A leucine at the very end of the target chain offers a binder two things to hold: a greasy side chain and a backbone open to hydrogen bonding. It belongs to a DUF5659 domain-containing protein from Eubacteriales, and it borders a site that takes in a hydrophobic helix face, a cluster of glutamates and a neighbouring loop.

Target sequence: MDTKTTVLCGANSYTRKYYFNPAFKLLPDSVKKELQIMCVTFTESAGGQITLEFDHLGNLKFKVAADDADYLFDEIESGMLISSFQRKKRELLEEIELFYKAVILKMEL

The binder was an antibody Fv, which started as: VH: QVQLVQSGAEVKKPGASVKVSCKAFGYTFTYFLIHWVRQAPGQGLEWVGWIKTSTGKTNYAQKFQGRVTMTRDTSISTAYMELSRLRSDDTAVYYCARSFALFLSFDIWGQGTMVTVSS VL: DIQMTQSPSSVSASVGDRVTIACRASESLGYYLNWYQQRPGKAPQLLIYAITNLQSGVPSRFSGSGSGTDFTLTINSLQPEDFATYYCQQYEKSPLTFGGGTKLEIK

The predicted pose of the binder on its target:
């Protein structure tokens, strides 16, 4: 079974950099800014790395990672932030999924 | 087949209201916005507003604020536009069209509903 | 509101000609400009989205270009079925607005 994923965006507290995949340049600028704020808020509060990516079905997932040596990574804050994003930004995240399926994957919905 | 099918032509007197329906076929209705766009005889296209079918949230052009109401019934995949206090310059073909919420291009249009306002 | 100005308002051309239609916005747009074709007595149809992208089923003789405030639709090798009115549309800001249209008549 094909399990390939497509990265939308991410942030890395170790490099202090934000990545946005240019394949998604057609998303509204306000959406790009909200994604950046979400990712940077995560890494500033919990540390580690966050990636938003689409699975092979087109569903948007949060992926979190921390270096084995990063004892300052806050696992509790990480879980709280992800739950908060999924709840408070549910509509936006669903709309981004539909955008991906229709515009990038060219699916009939 | 993906399509939007609108209710039939209407003739109204000034001061009356009209309610036009737009039924969706062949796609998941709640994934899209429904827009309403009108075209007076011999004129260009004028955007009236949109409704987000999943939530019922609306966005109206300021020109129509206070006179237009957009609703939907998700159980029958149908959107409605009601325009009140009709004037002769509301005479137009009224189209419904769909778009994604983050990508406002109108890829499917209804056939149009002629609304004639005359005394 | 963003005003969209199209020119020319009408044009006559022969089959096989190249036709260019201009659309100017009153403020800068990102990628948020679309083109529609409306044949007489029919609903509009999406032709080009996000300035340059052809909608599925649109012949390759159609192309879009531009940036900022100035955008163009080009039809290469005009065909009889291209007799229609063409509209640009922006969605940079609400309210969504259309250009005034360009009527293309085939000689």
């Amino acid at each position: 079974m094909d399990t390939k994923t497509t990265v939308l965006c991410g942030a890395n507290s170790y490099t202090r950099k934000y990545y946005f995949n240019p394949a998604f340049k057609l998303l509204p600028d306000s959406v790009k800014k909200e994604l950046q704020i979400m990712c940077v808020t995560f890494t500033e509060s919990a540390g580690g790395q966050i990636t938003l990516e689409f699975d092979h079905l087109g569903n948007l997932k949060f992926k979190v990672a921390a270096d084995d040596a990063d004892y300052l990574f806050d696992e509790i804050e990480s879980g709280m932030l992800i739950s908060s994003f999924q709840r408070k930004k549910r509509e936006l995240l669903e709309e981004i999924e539909l955008f991906y399926k229709a515009v990038i994957l060219k699916m009939e919905l | 087949q993906v399509q939007l099918v609108q209710s039939g032509a209407e003739v109204k007197k000034p001061g009356a209201s009209v309610k036009v329906s737009c039924k969706a076929f062949g796609y998941t209705f709640t994934y899209f916005l429904i827009h309403w766009v009108r075209q007076a005889p011999g004129q260009g296209l004028e955007w009236v507003g949109w409704i987000k079918t999943s939530t019922g949230k609306t966005n109206y052009a300021q020109k129509f604020q206070g006179r237009v109401t957009m609703t939907r019934d998700t159980s029958i995949s149908t959107a409605y536009m009601e325009l009140s206090r009709l004037r002769s310059d509301d005479t137009a073909v009224y189209y419904c069209a769909r778009s994604f919420a983050l990508f406002l291009s109108f890829d499917i249009w209804g056939q149009g509903t002629m609304v004639t306002v005359s005394s | 509101d963003i005003q969209m100005t199209q020119s020319p308002s009408s044009v006559s051309a022969s089959v096989g000609d190249r036709v260019t239609i201009a659309c100017r916005a009153s403020e800068s747009l990102g990628y948020y400009l679309n083109w529609y074709q409306q044949r007489p007595g029919k609903a509009p149809q999406l032709l080009i989205y996000a300035i340059t992208n052809l909608q599925s089923g649109v012949p390759s003789r159609f192309s879009g270009s531009g940036s900022g405030t100035d955008f163009t639709l080009t039809i290469n090798s005009l065909q009889p079925e291209d007799f229609a009115t063409y509209y640009c549309q922006q969605y940079e800001k609400s309210p969504l607005t259309f250009g005034g249209g360009t009527k293309l008549e085939i000689k």

The prefixes H: and L: mark the binder's heavy and light chains, each numbered sequentially, and unprefixed residues belong to the target. Each trial made one substitution in the parent, the best design up to that point. All structures and outcomes here were computed, and none has been tested at the bench.

Trial 1 changed S to R at position H:54, in CDR-H2, where the serine had no consistent contact with the target. This was predicted to be an improvement and was carried forward. The arginine formed a salt bridge with E94, which apparently outweighed both the nearby positive charge of R90 and the loss of packing between H:K52 and E91.

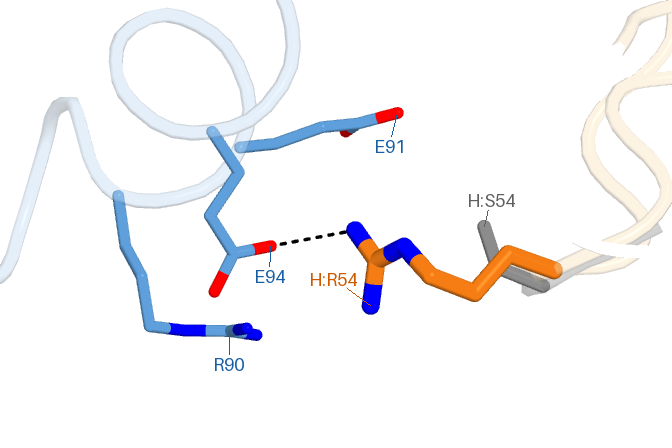
S to R at H:54 near R90, E91 and E94, with the old side chain gray, the new one orange and target residues blue. The close-ups each come from a single predicted structure, whose polar contacts are dashed; the discussion ignores those that don't recur across predictions.

Trial 2 changed F to Y at position H:100, a CDR-H3 residue resting against A102 and L109. Against the parent, predicted binding was stronger, and the tyrosine was kept. It touched the same two residues, so the contacts did not explain why an added hydroxyl helped.

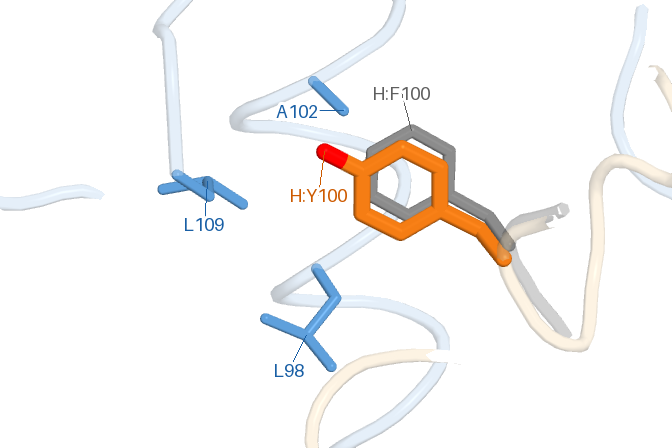
F to Y at H:100, beside L98, A102 and L109.

Trial 3 changed L to Y at position H:102, where the CDR-H3 leucine nestled among L27, P28, V31, E95 and I96. With this substitution, affinity was expected to fall sharply, and the leucine stayed. The variant could not be placed on the target reliably. A bulky ring with a polar tip plausibly did not fit this mostly hydrophobic pocket.

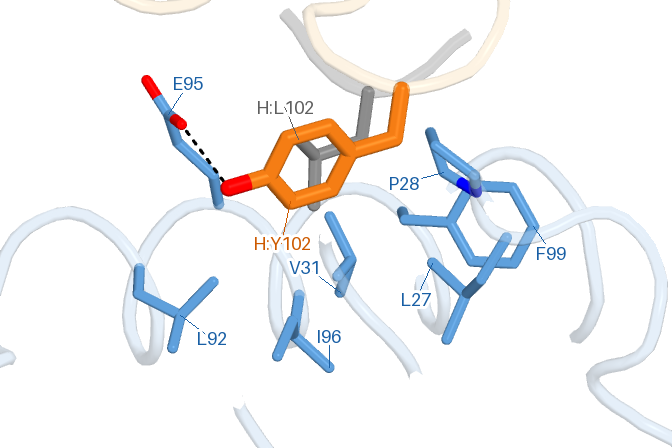
L to Y at H:102, among L27, P28, V31, E95 and I96.

Trial 4 changed Y to L at position H:31, in CDR-H1, whose ring lay against L98 and L109. Binding was expected to decrease relative to the parent, which was retained. The leucine held L98 but lost L109, while H:Y100 picked up L98. Spanning both target leucines may take a larger side chain.

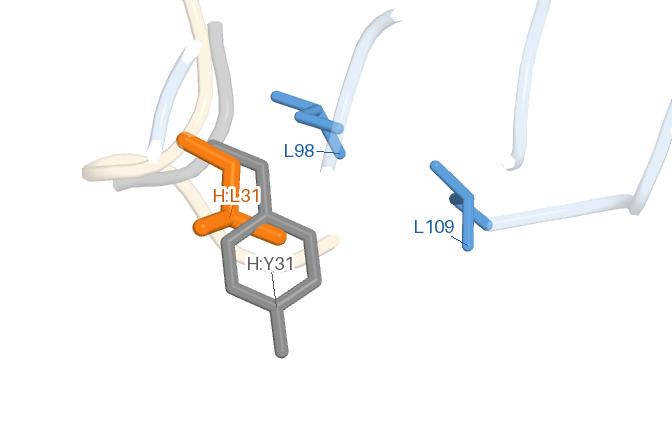
Y to L at H:31, beside L98 and L109.

Trial 5 changed L to V at position H:102, returning to the pocket between the target's loop and helices. This was predicted to be a major setback and was dropped. Valine touched L27, V31, E95 and F99 but missed P28 and I96. Other contacts shifted too: H:Y100 traded L109 for V103, H:F103 left V103, and L:Y49 lost a hydrogen bond to K106. Together with the tyrosine result, this suggested a pocket closely matched to leucine.

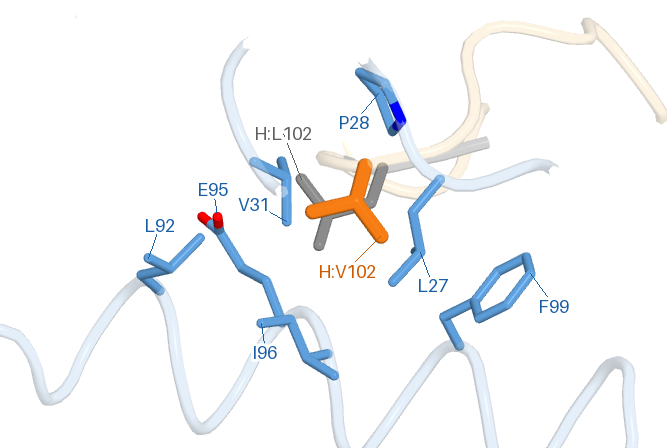
L to V at H:102, among L27, P28, V31, I96 and F99.

Trial 6 changed K to R at position H:52, where the lysine formed salt bridges with E91 and E95. Modelled binding was weaker than the parent's, so the lysine remained. Arginine preserved both bridges and even added packing against E91, leaving no evident cause for the decline.

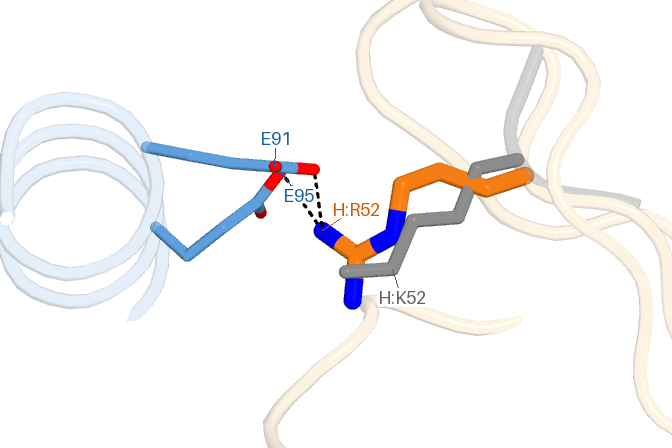
K to R at H:52, beside E91 and E95.

Trial 7 changed K to F at position H:57, which had no lasting target contact in the parent. Affinity was predicted to decrease, and the substitution was set aside. Phenylalanine found no partner either. The lysine had paired with E91 in the starting design, so its charge may have been useful near the glutamates even without a fixed bridge.

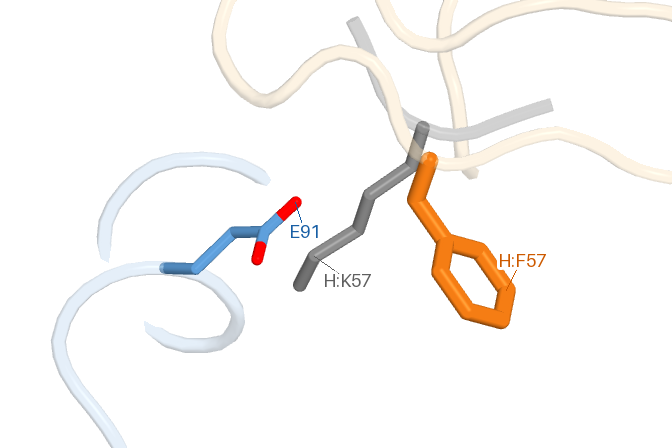
K to F at H:57, near E91.

Trial 8 changed Y to R at position L:32, in CDR-L1. The tyrosine lay along L27, P28 and D29, hydrogen bonding to the backbones of L27 and D29 and to the D29 side chain. The variant was expected to bind less well than the parent and was not kept. Arginine retained the L27 bond and formed a salt bridge with D29, but it lost the packing and sat near K32, where repulsion may have cost it.

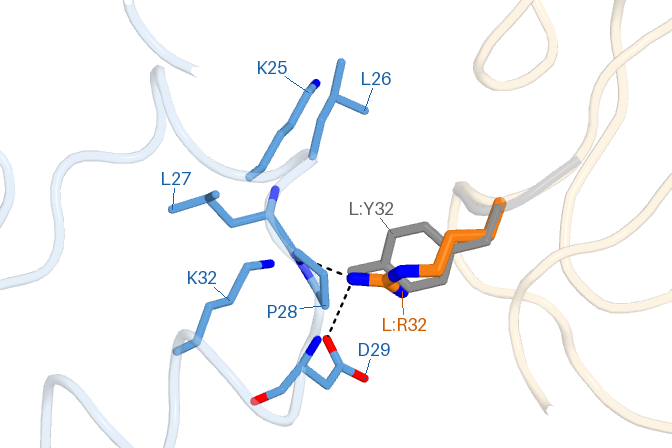
Y to R at L:32, beside L27, P28, D29 and K32.

Trial 9 changed Y to L at position H:100, removing the ring that leaned on A102 and L109. The prediction was an improvement, and this variant became the parent. Leucine only grazed L98, F99, A102 and V103, but H:F32 now packed against L109. The smaller side chain may have let its neighbours settle more comfortably.

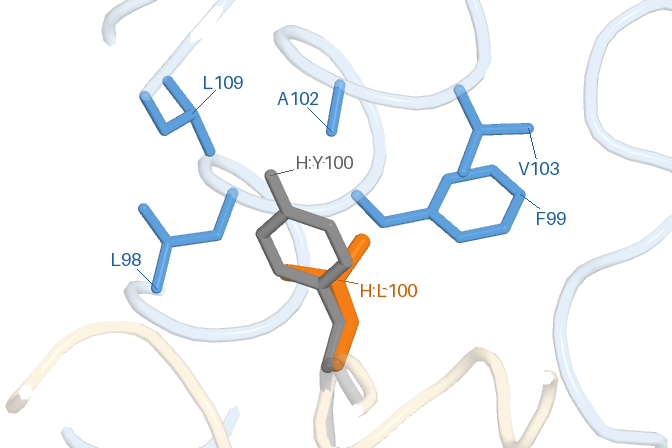
Y to L at H:100, near L98, F99, A102, V103 and L109.

Trial 10 changed L to W at position H:100, where the leucine skimmed the helix face. Predicted binding was far weaker than the parent's, so leucine stayed. Tryptophan reached A102 and L109, but H:F32 lost L109 and L:Y49 lost its bond to K106. The largest residue tried here probably crowded the interface.

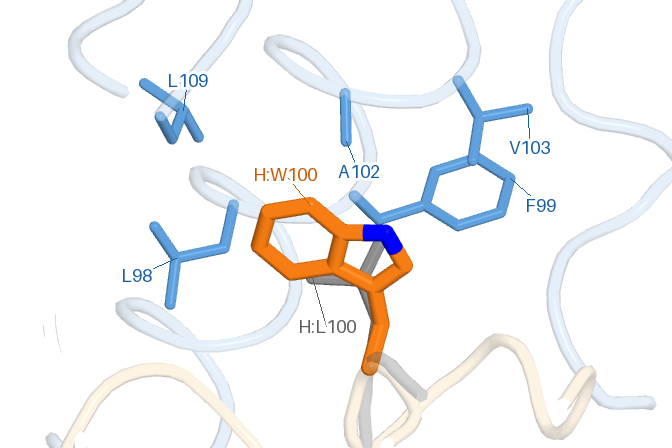
L to W at H:100, near L98, F99, A102, V103 and L109.

Trial 11 changed A to Y at position L:50, a CDR-L2 residue in contact with L26. With tyrosine there, affinity was expected to drop, and alanine was retained. The ring still met L26, and H:L102 gained F99, but L:Y32 lost its P28 packing and both bonds to D29. The extra bulk seemed to disturb the fit against the target loop.

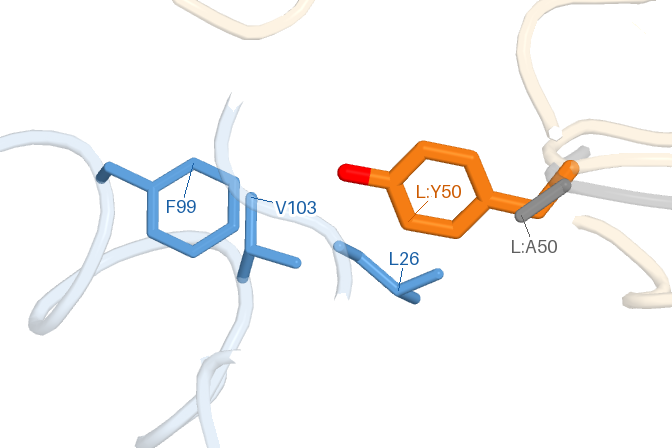
A to Y at L:50, near L26, F99 and V103.

Trial 12 changed F to I at position H:103, whose ring covered F99 and V103. Binding was expected to stay level with the parent, which remained in place. Isoleucine kept only F99, while H:L102 gained a contact with that same residue, perhaps offsetting the loss of V103.

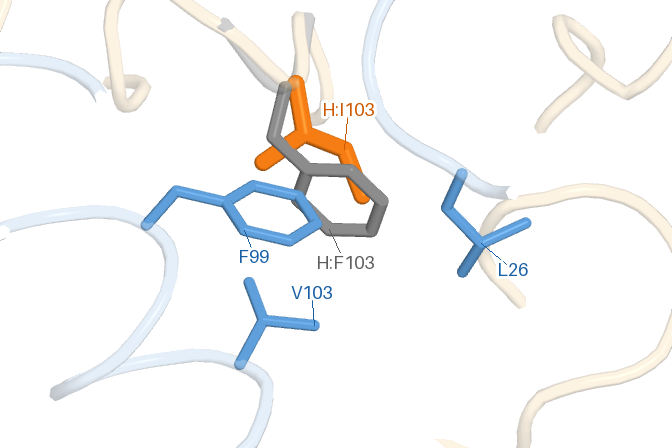
F to I at H:103, near L26, F99 and V103.

Trial 13 changed Y to Q at position L:31, where the tyrosine rested on K25 and L26. This was predicted to be a wash and was not adopted. Glutamine lay against both residues too, suggesting that the contact did not require a ring.

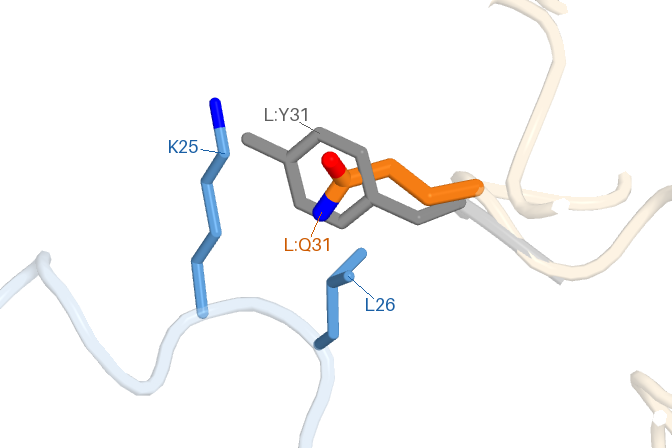
Y to Q at L:31, beside K25 and L26.

Trial 14 changed T to S at position H:28, which hydrogen bonded to the backbone of L109 through both its own backbone and its side chain. Computed binding was equivalent to the parent's, and threonine stayed. Serine made both bonds, so threonine's extra methyl group appeared dispensable.

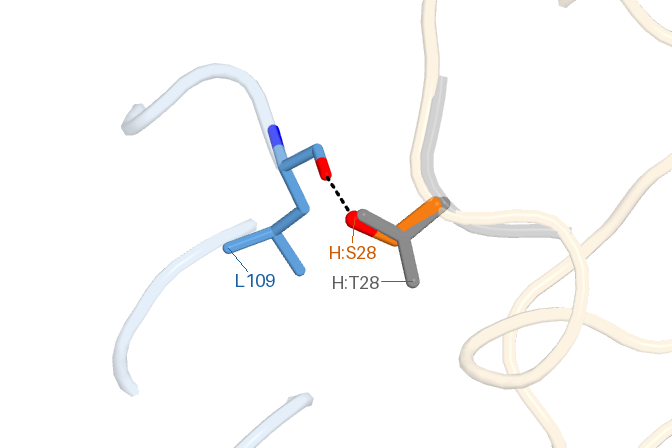
T to S at H:28, beside L109.

Trial 15 changed Y to E at position L:32, where the tyrosine packed against L27 and P28 and hydrogen bonded to L27 and D29. Affinity was predicted to stay put, and the parent was unchanged. Glutamate merely brushed P28, so the contacts did not account for this tolerance. Its negative charge might suit nearby K32, which would also fit arginine's poorer showing.

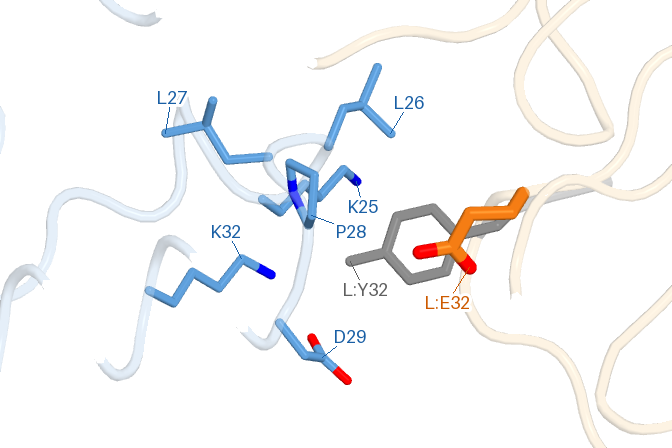
Y to E at L:32, near L27, P28, D29 and K32.

Trial 16 changed T to P at position H:55, which had only glancing contact with E91. The variant was expected to bind about as well as the parent and was not taken forward. Proline was just as peripheral, and the loop apparently accommodated its rigidity.

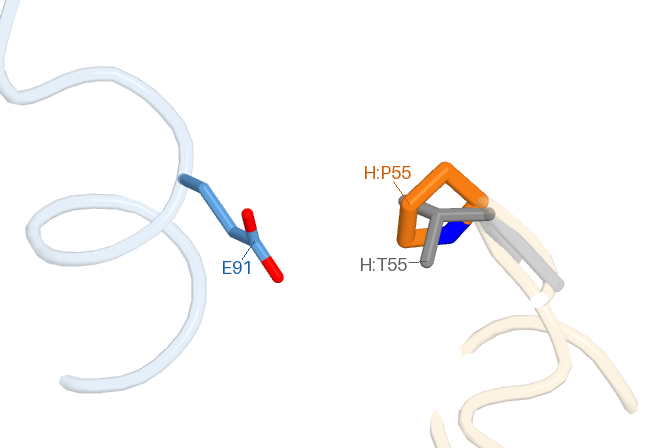
T to P at H:55, near E91.

Trial 17 changed Y to H at position L:31, again replacing the ring against K25 and L26. The prediction was a draw, so tyrosine remained. Histidine preserved both contacts, as glutamine had, pointing to a permissive position.

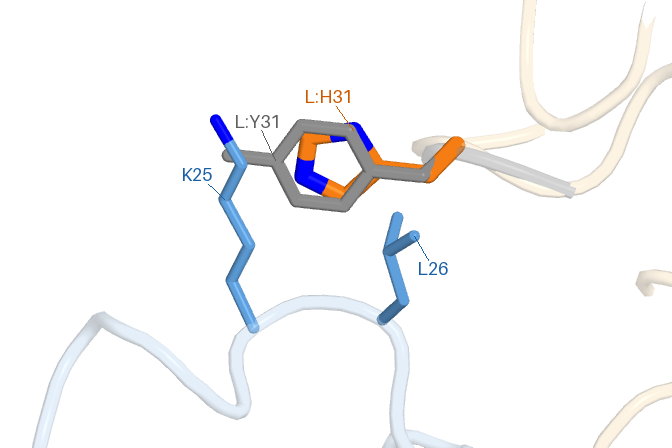
Y to H at L:31, beside K25 and L26.

Trial 18 changed Y to W at position H:31, where the tyrosine spanned L98 and L109. Modelled binding was comparable to that of the parent, which was kept. Tryptophan reached both leucines, supporting the idea that a large ring suits this spot. H:T28 lost its bonds to L109, possibly balanced by a new bond from H:R98 to the L109 backbone and by H:L100 packing against L98.

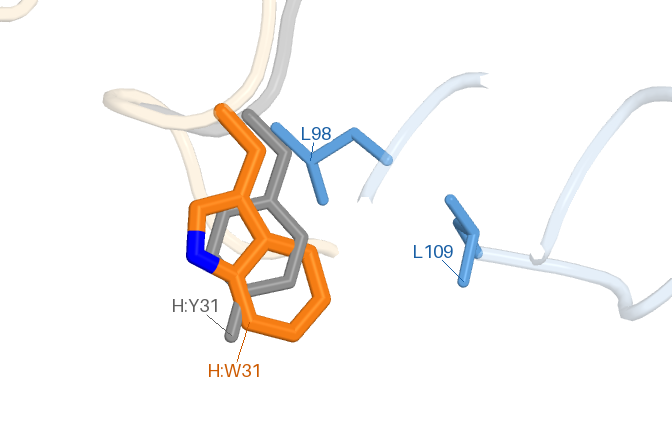
Y to W at H:31, beside L98 and L109.

The best design overall came from trial 9 and differed from the start by S to R at position H:54 and F to L at position H:100, the latter by way of tyrosine. It was predicted to bind far better than the start, with a confidently modelled interface.

Final sequence: VH: QVQLVQSGAEVKKPGASVKVSCKAFGYTFTYFLIHWVRQAPGQGLEWVGWIKTRTGKTNYAQKFQGRVTMTRDTSISTAYMELSRLRSDDTAVYYCARSLALFLSFDIWGQGTMVTVSS VL: DIQMTQSPSSVSASVGDRVTIACRASESLGYYLNWYQQRPGKAPQLLIYAITNLQSGVPSRFSGSGSGTDFTLTINSLQPEDFATYYCQQYEKSPLTFGGGTKLEIK

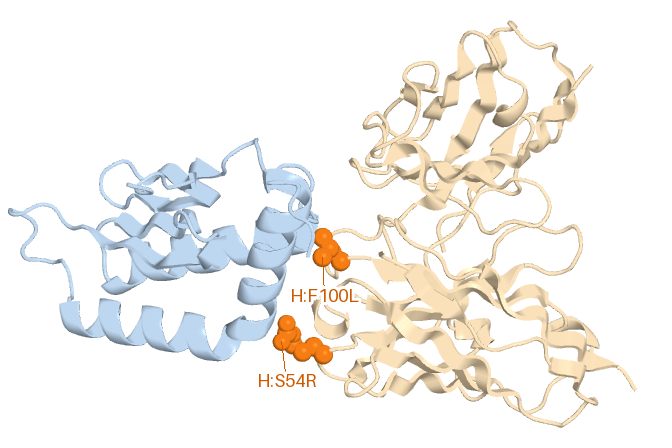
The final complex, with the target pale blue, the binder pale orange and the side chains that differ from the start as orange spheres.

For this target, the predictions favored a closely fitted hydrophobic centre. That meant leucine at H:102, in the pocket lined by L27, P28, V31 and I96, where both tyrosine and valine were very costly. At H:100, leucine ranked above every ring tried, and tryptophan was the one to avoid. H:103 accepted either phenylalanine or isoleucine against F99.

Facing E91, E94 and E95, the predictions favored positive charge: arginine at H:54, lysine over arginine at H:52, and lysine over phenylalanine at H:57. Near the terminal L109, they preferred a large aromatic at H:31 to leucine, and allowed threonine or serine at H:28.

The light chain had more latitude along the target loop, with glutamine or histidine tolerated at L:31 and glutamate at L:32. Even there, the predictions favored keeping L:50 small and keeping positive charge out of L:32, close to the target's K32.